Edits to a minibinder against a Lysobacter DUF4440 domain-containing protein

The target is a DUF4440 domain-containing protein from Lysobacter, represented by this sequence: MAALGMTLALSGLTPLAAAAQDPMAAQHRHCEREFERTSEALGDAFARRDLNRFMAGFAEDAVQVNSLGQVLNGKPAITAFYRAVMANEYVFKRTLLAQTISQCSSAVVVDRIEFTIPSAGITLHAIDVANWARVRGQWRLSADTTTPIANP

The starting design is a 76-residue minibinder: MLDNMSKEERLKLMKKELNEVIKKIVEYAKKGDYESIEEEIEKFAEKFGSDEDVMDYLNFLIFVYDMVAPQYPPKR

The two are predicted to dock like this:
């Protein structure tokens, strides 16, 4: 059509406007894929009881509020807590409830988690809120809160 | 643990008894007997209190206790 055939100017402006949006959209998609891989790697590490890989996802000054209301300040304290958890066999399942990624700099993930201890025959349920920050190109978990809930 | 257990043997014993305490936590919670839960955690702490790793396992027992309670709330 002649309007599309005004092509070089208008189609060029339309593709150029889309191209001007493409760098930001491409960075956003890259950022989101990078985050999703990092978040998945953290969950996989927990499921496999791989303490080193799990803790690698945490910022050095990360903070965790555990299910007892205790505040664990810093990676060493959080590592000690998860060392004890991972000394036991469990089945871990999470279901994504909500996720927000903001400007390739921060993210919030809310998961429903199920934590089964087969030797005790129990499944524990919680809502987990994880806050992530991107620092020097790396996504790191900066704050985490786990809220136990009754069996649904 | 005053015995000459190897570190591996000591950890194995502690893990076995940890699992037994977890099961008791669930049993007592179902009965609404939270005082017995606290007693079992205290007994574990007293038995293994000289072990350098004991605090990690006590933290896990407290974690289990806290997460179990909402599943079996006290009846009123």
């Amino acid at each position: 059509m002649a309007a599309l055939g005004m092509t070089l100017a208008l189609s060029g402006l339309t593709p150029l406007a889309a191209a001007a949006q493409d760098p930001m959209a491409a960075q956003h998609r890259h950022c989101e894929r990078e985050f999703e891989r990092t978040s998945e790697a953290l969950g996989d590490a927990f499921a496999r009881r791989d303490l080193n890989r799990f803790m690698a996802g945490f910022a050095e000054d990360a903070v965790q509020v555990n299910s007892l209301g205790q505040v664990l300040n810093g990676k060493p304290a959080i590592t000690a807590f998860y060392r004890a958890v991972m000394a036991n066999e469990y089945v871990f399942k999470r279901t994504l409830l909500a996720q927000t990624i903001s400007q390739c700099s921060s993210a919030v993930v809310v998961d429903r988690i199920e934590f089964t201890i087969p030797s005790a025959g129990i499944t524990l349920h919680a809502i987990d809120v994880a806050n992530w920050a991107r620092v020097r190109g790396q996504w790191r978990l900066s704050a985490d809160t786990t809220t136990p809930i009754a069996n649904p | 643990m005053l015995d000459n257990m190897s570190k591996e043997e000591r950890l194995k014993l502690m893990k076995k008894e940890l699992n037994e305490v977890i099961k008791k936590i669930v049993e007592y919670a179902k009965k609404g007997d939270y005082e017995s839960i606290e007693e079992e955690i205290e007994k574990f702490a007293e038995k293994f209190g000289s072990d350098e790793d004991v605090m990690d396992y006590l933290n896990f027992l407290i974690f289990v206790y806290d997460m179990v309670a909402p599943q079996y709330p006290p009846k009123r």

All structures and binding effects described here come from computation, and none has been measured.

The first variant changes binder Phe60 to Ile in helix 3, where the phenyl ring rests against target Asn88, Phe115 and Ile117. Predicted binding is reduced relative to the starting design, which serves as the reference until a variant scores above it. The variant has no reliable placement on the target. A smaller, branched side chain probably cannot cover the same largely nonpolar patch.

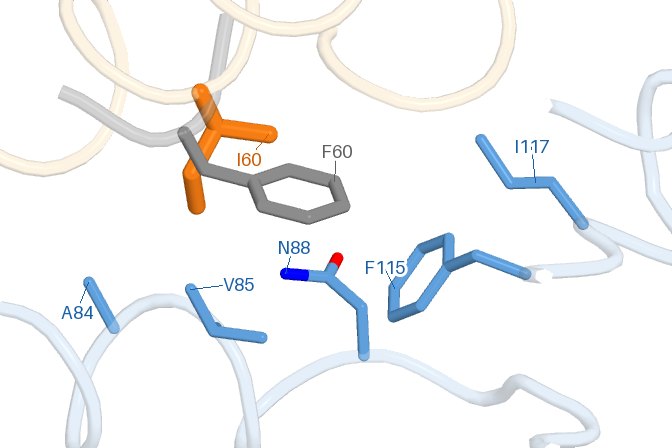
Binder Phe60 to Ile near target Asn88, Phe115 and Ile117, with the old side chain in gray, the new one in orange and target residues in blue. The close-ups each come from a single predicted structure, whose polar contacts are dashed; the text counts only contacts that most of the models share.

Binder Ile62 to Asp alters a helix 3 residue that has no consistent target contact in the reference. The variant scores below the reference, and its bound position is uncertain. Lost contacts do not explain this, although aspartate is a poor helix former and may unsettle helix 3.

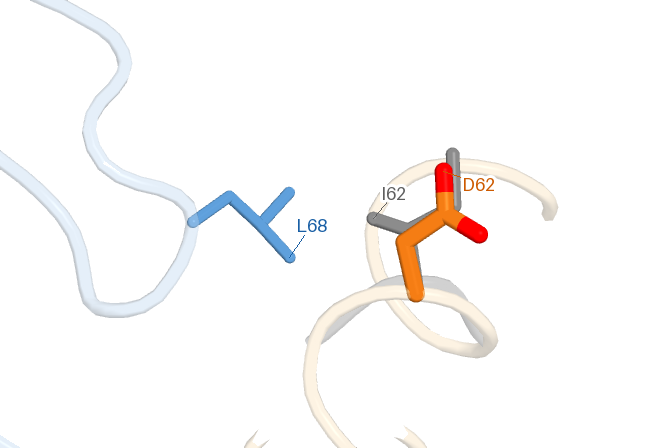
Binder Ile62 to Asp, shown with target Leu68.

In helix 1, binder Ile22 to Lys replaces a side chain that lies against target Ala120 and Ile122. The predicted effect is negative, and no well-defined complex emerges. The likely cost is that of placing a charged group against a nonpolar surface.

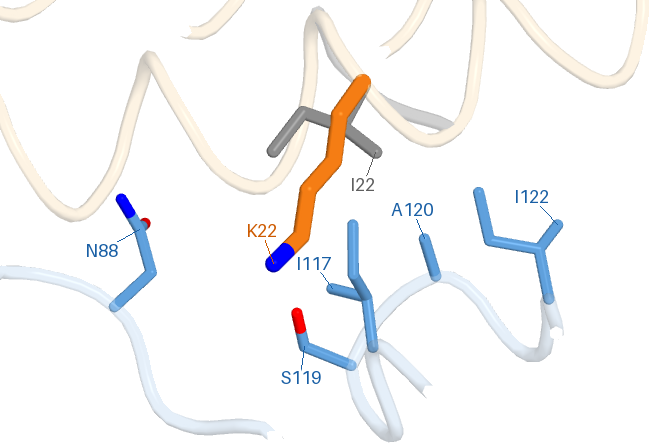
Binder Ile22 to Lys, overlaid on the reference pose beside target Ile117, Ala120 and Ile122.

Binder Lys15 to Tyr, also in helix 1, affects a residue with no regular partner on the target. Predicted affinity is lower, and the binder cannot be placed with confidence. The contacts offer no explanation.

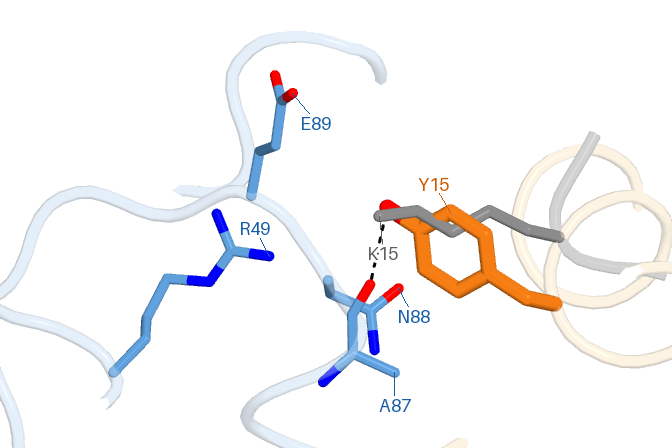
Binder Lys15 to Tyr, with target Arg49, Ala87, Asn88 and Glu89.

Binder Ile22 to Leu substitutes an isomer for the side chain touching target Ala120 and Ile122. Predicted binding is essentially unchanged, and the reference keeps Ile22. The leucine meets target Ile117 instead. Binder Lys23 gains target Ser119 and binder Pro70 gains target Ala150, while binder Phe63 loses target Phe115. Together with the lysine result, this suggests that nonpolar character matters more here than exact shape.

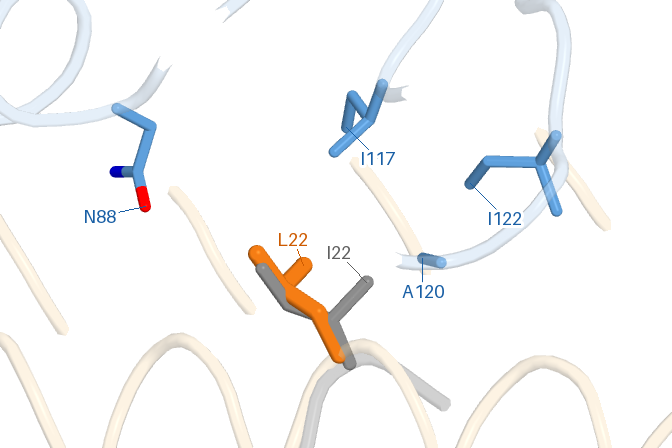
Binder Ile22 to Leu among target Ile117, Ala120 and Ile122.

Binder Pro73 to Arg lies in the C-terminal loop, where the proline makes no sustained contact with the target. This variant scores above the reference and replaces it. Arg73 forms no sustained contact either, but binder Asn59 now meets target Phe81, and binder Tyr65 meets target Leu68. The benefit seems indirect: removing proline's backbone constraint may let helix 3 settle more closely.

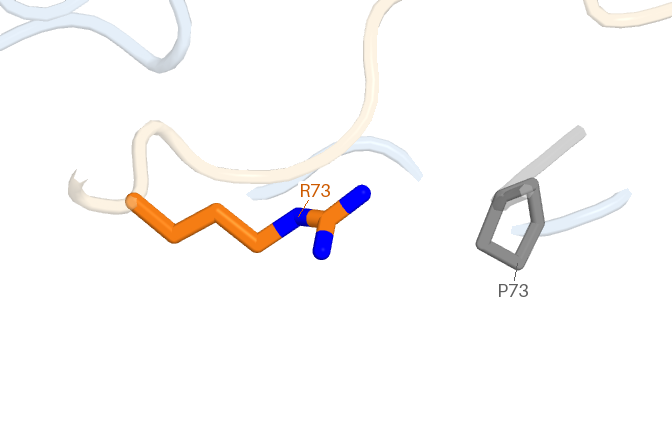
Binder Pro73 to Arg, with the earlier binder overlaid on the new pose and no target residue near enough to draw.

With Arg73 carried forward, binder Ile62 to Leu changes a residue that now grazes target Leu68, Gln70 and Phe81. The predicted effect is negative. Leucine retains only a glancing contact with target Leu68. The shape of isoleucine may suit this edge of the interface, though such faint contacts are weak evidence.

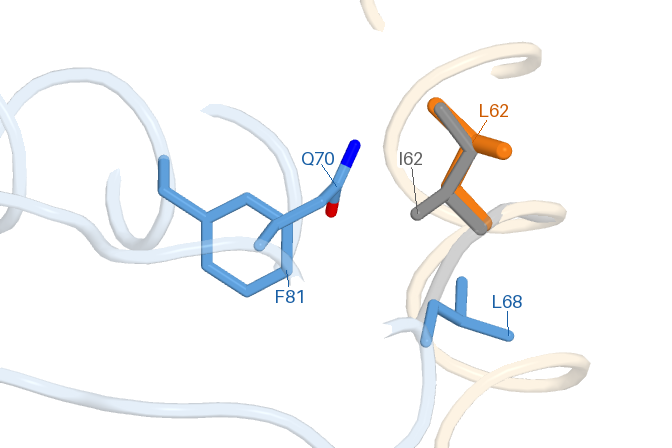
Binder Ile62 to Leu beside target Leu68, Gln70 and Phe81.

The next variant combines binder Phe60 to Ile with Asp66 to Tyr, both in helix 3. Phe60 covers target Val85, Asn88, Phe115 and Ile117. Asp66 touches target Asn66 and Leu68, and hydrogen bonds to target Ser67 through both its backbone and its side chain. Predicted binding is greatly reduced, and no dependable pose remains. Ile60 was already unfavorable alone, and a bulky tyrosine may add crowding at the target loop around Ser67, but its share is not isolated.

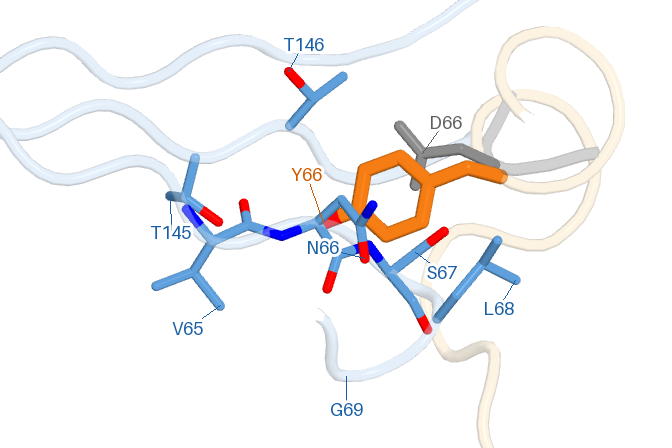
Binder Asp66 to Tyr, overlaid on the reference pose near target Asn66, Ser67 and Leu68.

Binder Asn59 to Ile replaces a polar helix 3 residue that sits against target Phe81 and Ala84. The variant scores about level with the reference and is not kept. Isoleucine has the same partners, and binder Gln71 picks up target Ile149. Added hydrophobicity apparently brings little at this position.

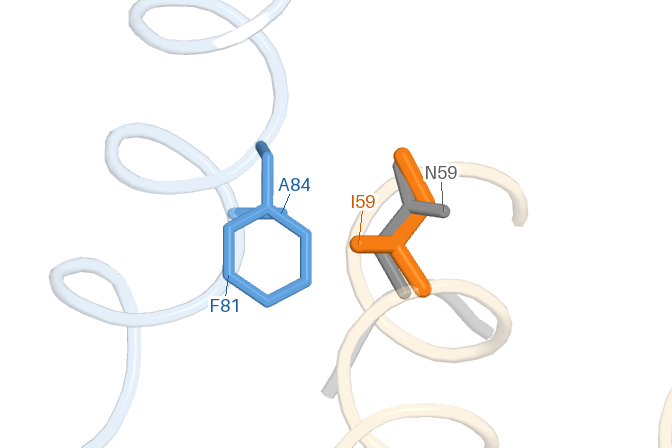
Binder Asn59 to Ile with target Phe81 and Ala84.

Binder Asp66 to Ser shortens and neutralizes the residue that touches target Asn66 and Leu68 and hydrogen bonds to target Ser67. Predicted affinity is higher, and the variant becomes the reference. Serine keeps the packing and the backbone hydrogen bond but loses the side-chain bonds. Binder Val64 now reaches target Leu124, and the backbone of binder Ala69 bonds to target Ser67. A small neutral residue may fit this loop better, sparing the cost of stripping water from a carboxylate.

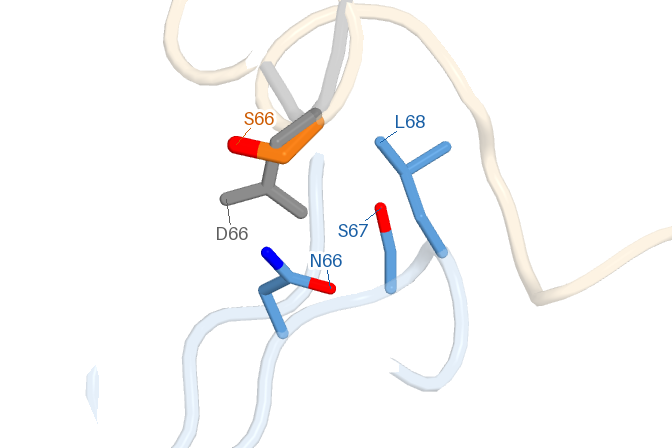
Binder Asp66 to Ser beside target Asn66, Ser67 and Leu68.

Binder Ile62 to Tyr and Phe63 to Val are then made together in helix 3. Ile62 only skims target Leu68, Gln70 and Phe81, whereas Phe63 sits against target Phe81, Val85 and Phe115. The pair scores below the reference, and the binder shifts. Tyr62 leans on target Leu68, and Val63 retains only target Phe81. Binder Ser66 gains hydrogen bonds to target Ser67, but binder Phe60, Tyr65 and Ser66 each give up some packing. Valine probably underfills the space left by the ring, although either edit could contribute.

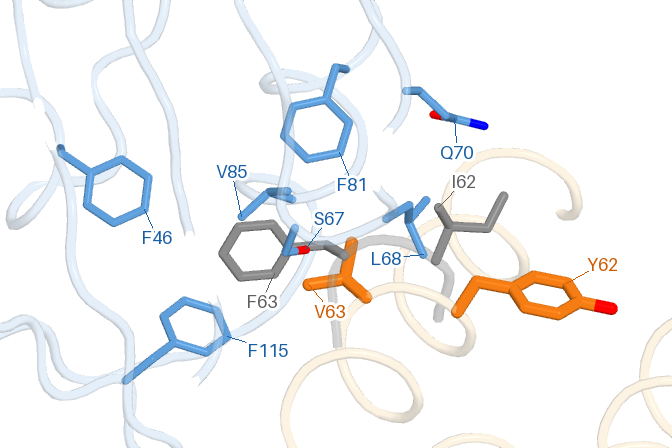
Binder Phe63 to Val and Ile62 to Tyr, with target Leu68, Phe81, Val85 and Phe115.

Binder Ser66 to Ala removes the hydroxyl from a residue that contacts target Asn66 and Leu68 and bonds through its backbone to target Ser67. Predicted binding is about the same, and Ser66 stays. Alanine preserves all of these interactions, which suggests that serine's advantage over aspartate lies in small size or neutrality, with little owed to the hydroxyl.

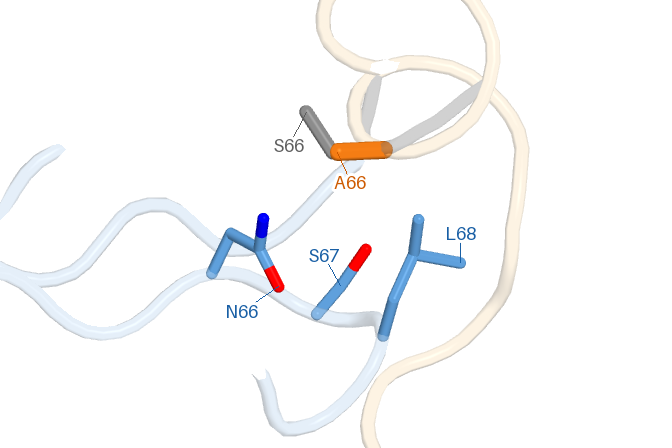
Binder Ser66 to Ala next to target Asn66, Ser67 and Leu68.

Binder Phe63 to Asn puts a small amide in place of the ring that meets target Phe81, Val85 and Phe115. Predicted affinity is much lower, with no convincing bound arrangement. This aromatic, nonpolar cluster likely needs a large hydrophobic partner, a reading that also fits the variant containing Val63.

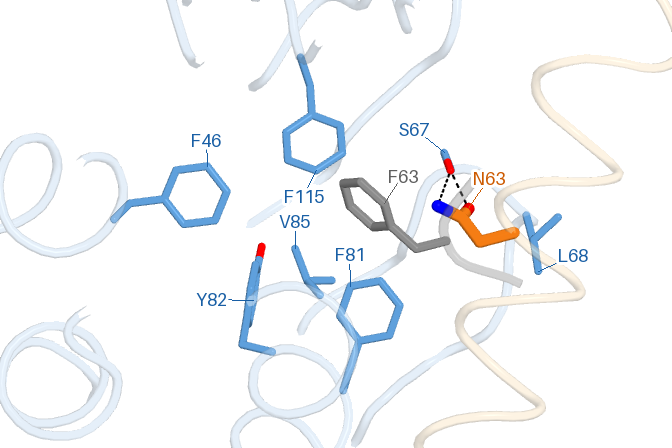
Binder Phe63 to Asn among target Phe81, Tyr82, Val85 and Phe115.

Another variant pairs binder Ile22 to Lys with Ala69 to Asp. In the reference, Ile22 touches target Ile117, Ala120 and Ile122, while Ala69, in the loop after helix 3, makes a backbone hydrogen bond to target Ser67. The predicted effect is strongly negative, and the binder's placement becomes unreliable. Lys22 presumably again brings charge to a nonpolar patch. Asp69 may add to the penalty but is not tested alone.

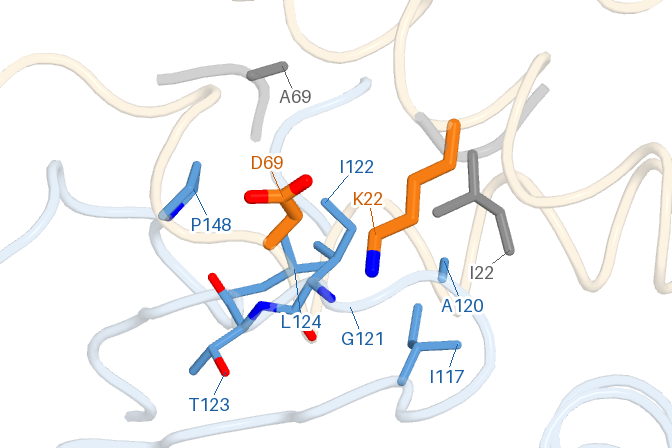
Binder Ala69 to Asp and Ile22 to Lys, overlaid on the reference pose with target Ile117, Ala120, Ile122, Leu124 and Pro148.

Binder Phe60 to Trp and Val68 to Ile enlarge two helix 3 residues. Phe60 lies on target Val85, Asn88, Phe115 and Ile117, and Val68 brushes target Leu124 and Pro148. Predicted binding is reduced. Trp60 keeps the same partners and Ile68 settles against target Leu124, while binder Val64 moves from that leucine to target Ile117. In helix 1, binder Asn19 loses its packing with target Ser119, and binder Ile22 loses target Ile117. The extra bulk may hold helix 1 away from the target, though the two edits cannot be separated.

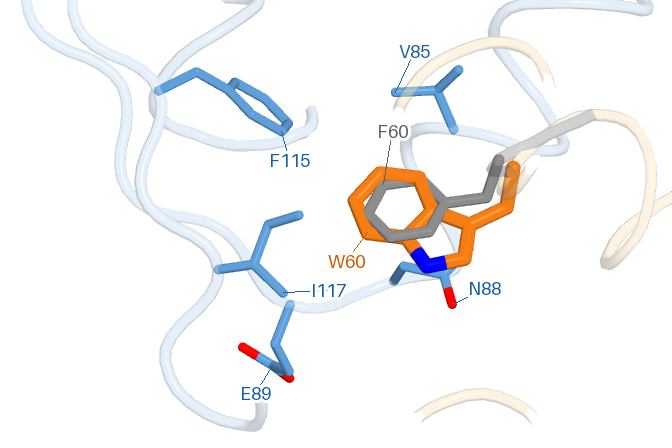
Binder Phe60 to Trp with target Val85, Asn88, Phe115 and Ile117.

Binder Asn59 to Ile is next combined with Ala69 to Leu. Asn59 contacts target Phe81 and Ala84, and the Ala69 backbone bonds to target Ser67. The predicted effect is roughly neutral, so the reference stands. Ile59 keeps the same partners, while Leu69 has no lasting contact. In a shifted pose, binder Ile62, Ser66 and Met67 gain interactions around target Ser67 and Leu68, and binder Val64, Tyr65 and Ser66 lose packing. These gains and losses plausibly cancel.

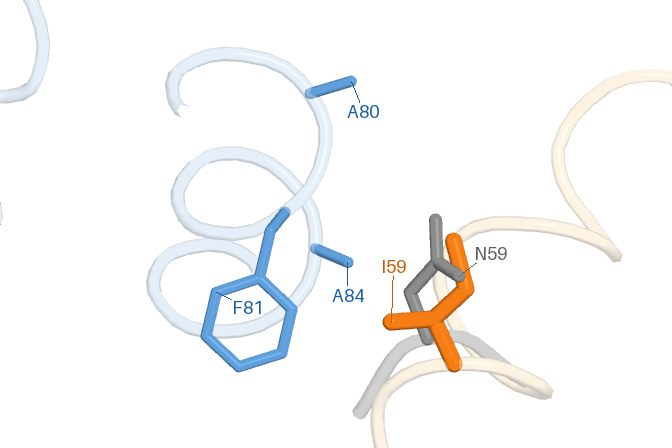
Binder Asn59 to Ile near target Ala80, Phe81 and Ala84.

Binder Met5 to Leu is made together with Asn19 to Ile. Met5, in the N-terminal loop, has no persistent target contact, while Asn19 in helix 1 touches and hydrogen bonds to target Ser119. Predicted binding is improved, and both edits enter the reference. Leu5 also lacks a partner, and Ile19 gives up the hydrogen bond to lie across target Ser119 and Ala120. Binder Ile22 loses target Ala120, binder Val64 loses target Leu124, and the backbone bond from binder Ala69 disappears. Nonpolar packing by Ile19 could explain the gain, but neither edit is tested alone.

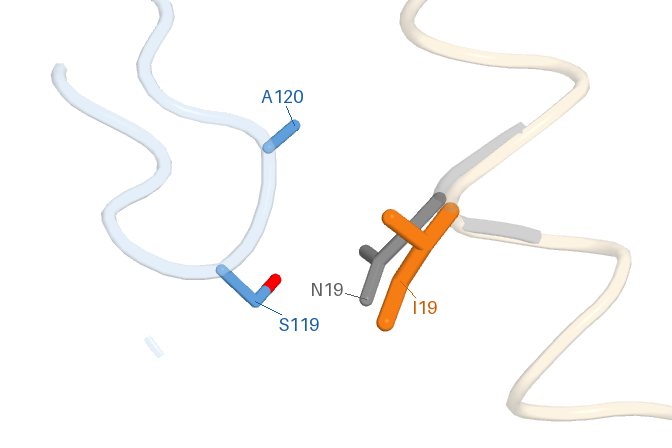
Binder Asn19 to Ile beside target Ser119 and Ala120.

This variant is the best design overall and scores far above the starting design, with a confidently predicted interface. It carries Met5 to Leu, Asn19 to Ile, Asp66 to Ser and Pro73 to Arg: MLDNLSKEERLKLMKKELIEVIKKIVEYAKKGDYESIEEEIEKFAEKFGSDEDVMDYLNFLIFVYSMVAPQYRPKR

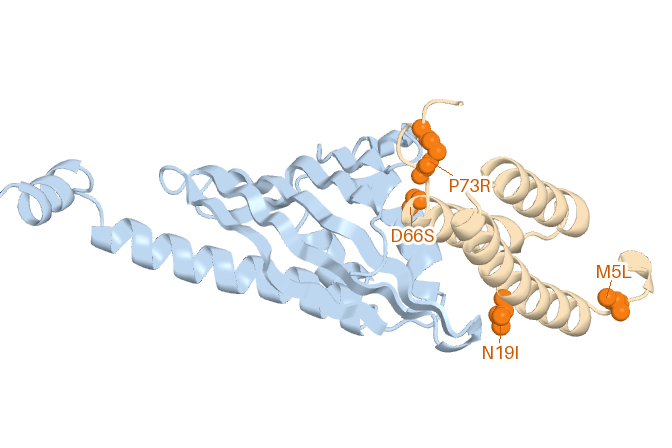
The final complex, with the target in pale blue, the binder in pale orange and side chains that differ from the start as orange spheres.

The predictions favor an interface centered on binder helix 3, with phenylalanines at positions 60 and 63 covering target Phe81, Val85, Phe115 and Ile117. Binder Met67 extends this surface to target Ile113, Leu124 and Ala126, although it is never varied. Binder position 66 does best with a small neutral residue, Ser or Ala, whose backbone bonds to target Ser67, and position 59 accepts Asn or Ile. In helix 1, the predictions favor Ile or Leu at position 22, and Ile19 when accompanied by Leu5. They also prefer binder Arg73, Lys15 and Ile62 to the alternatives tried, despite little or no direct contact. They disfavor smaller or polar replacements for the two phenylalanines, Lys at position 22 and Asp at position 62. Tyr66, Trp60, Ile68 and Asp69 on the binder also warrant caution, though each appears only in a paired variant with lower predicted affinity.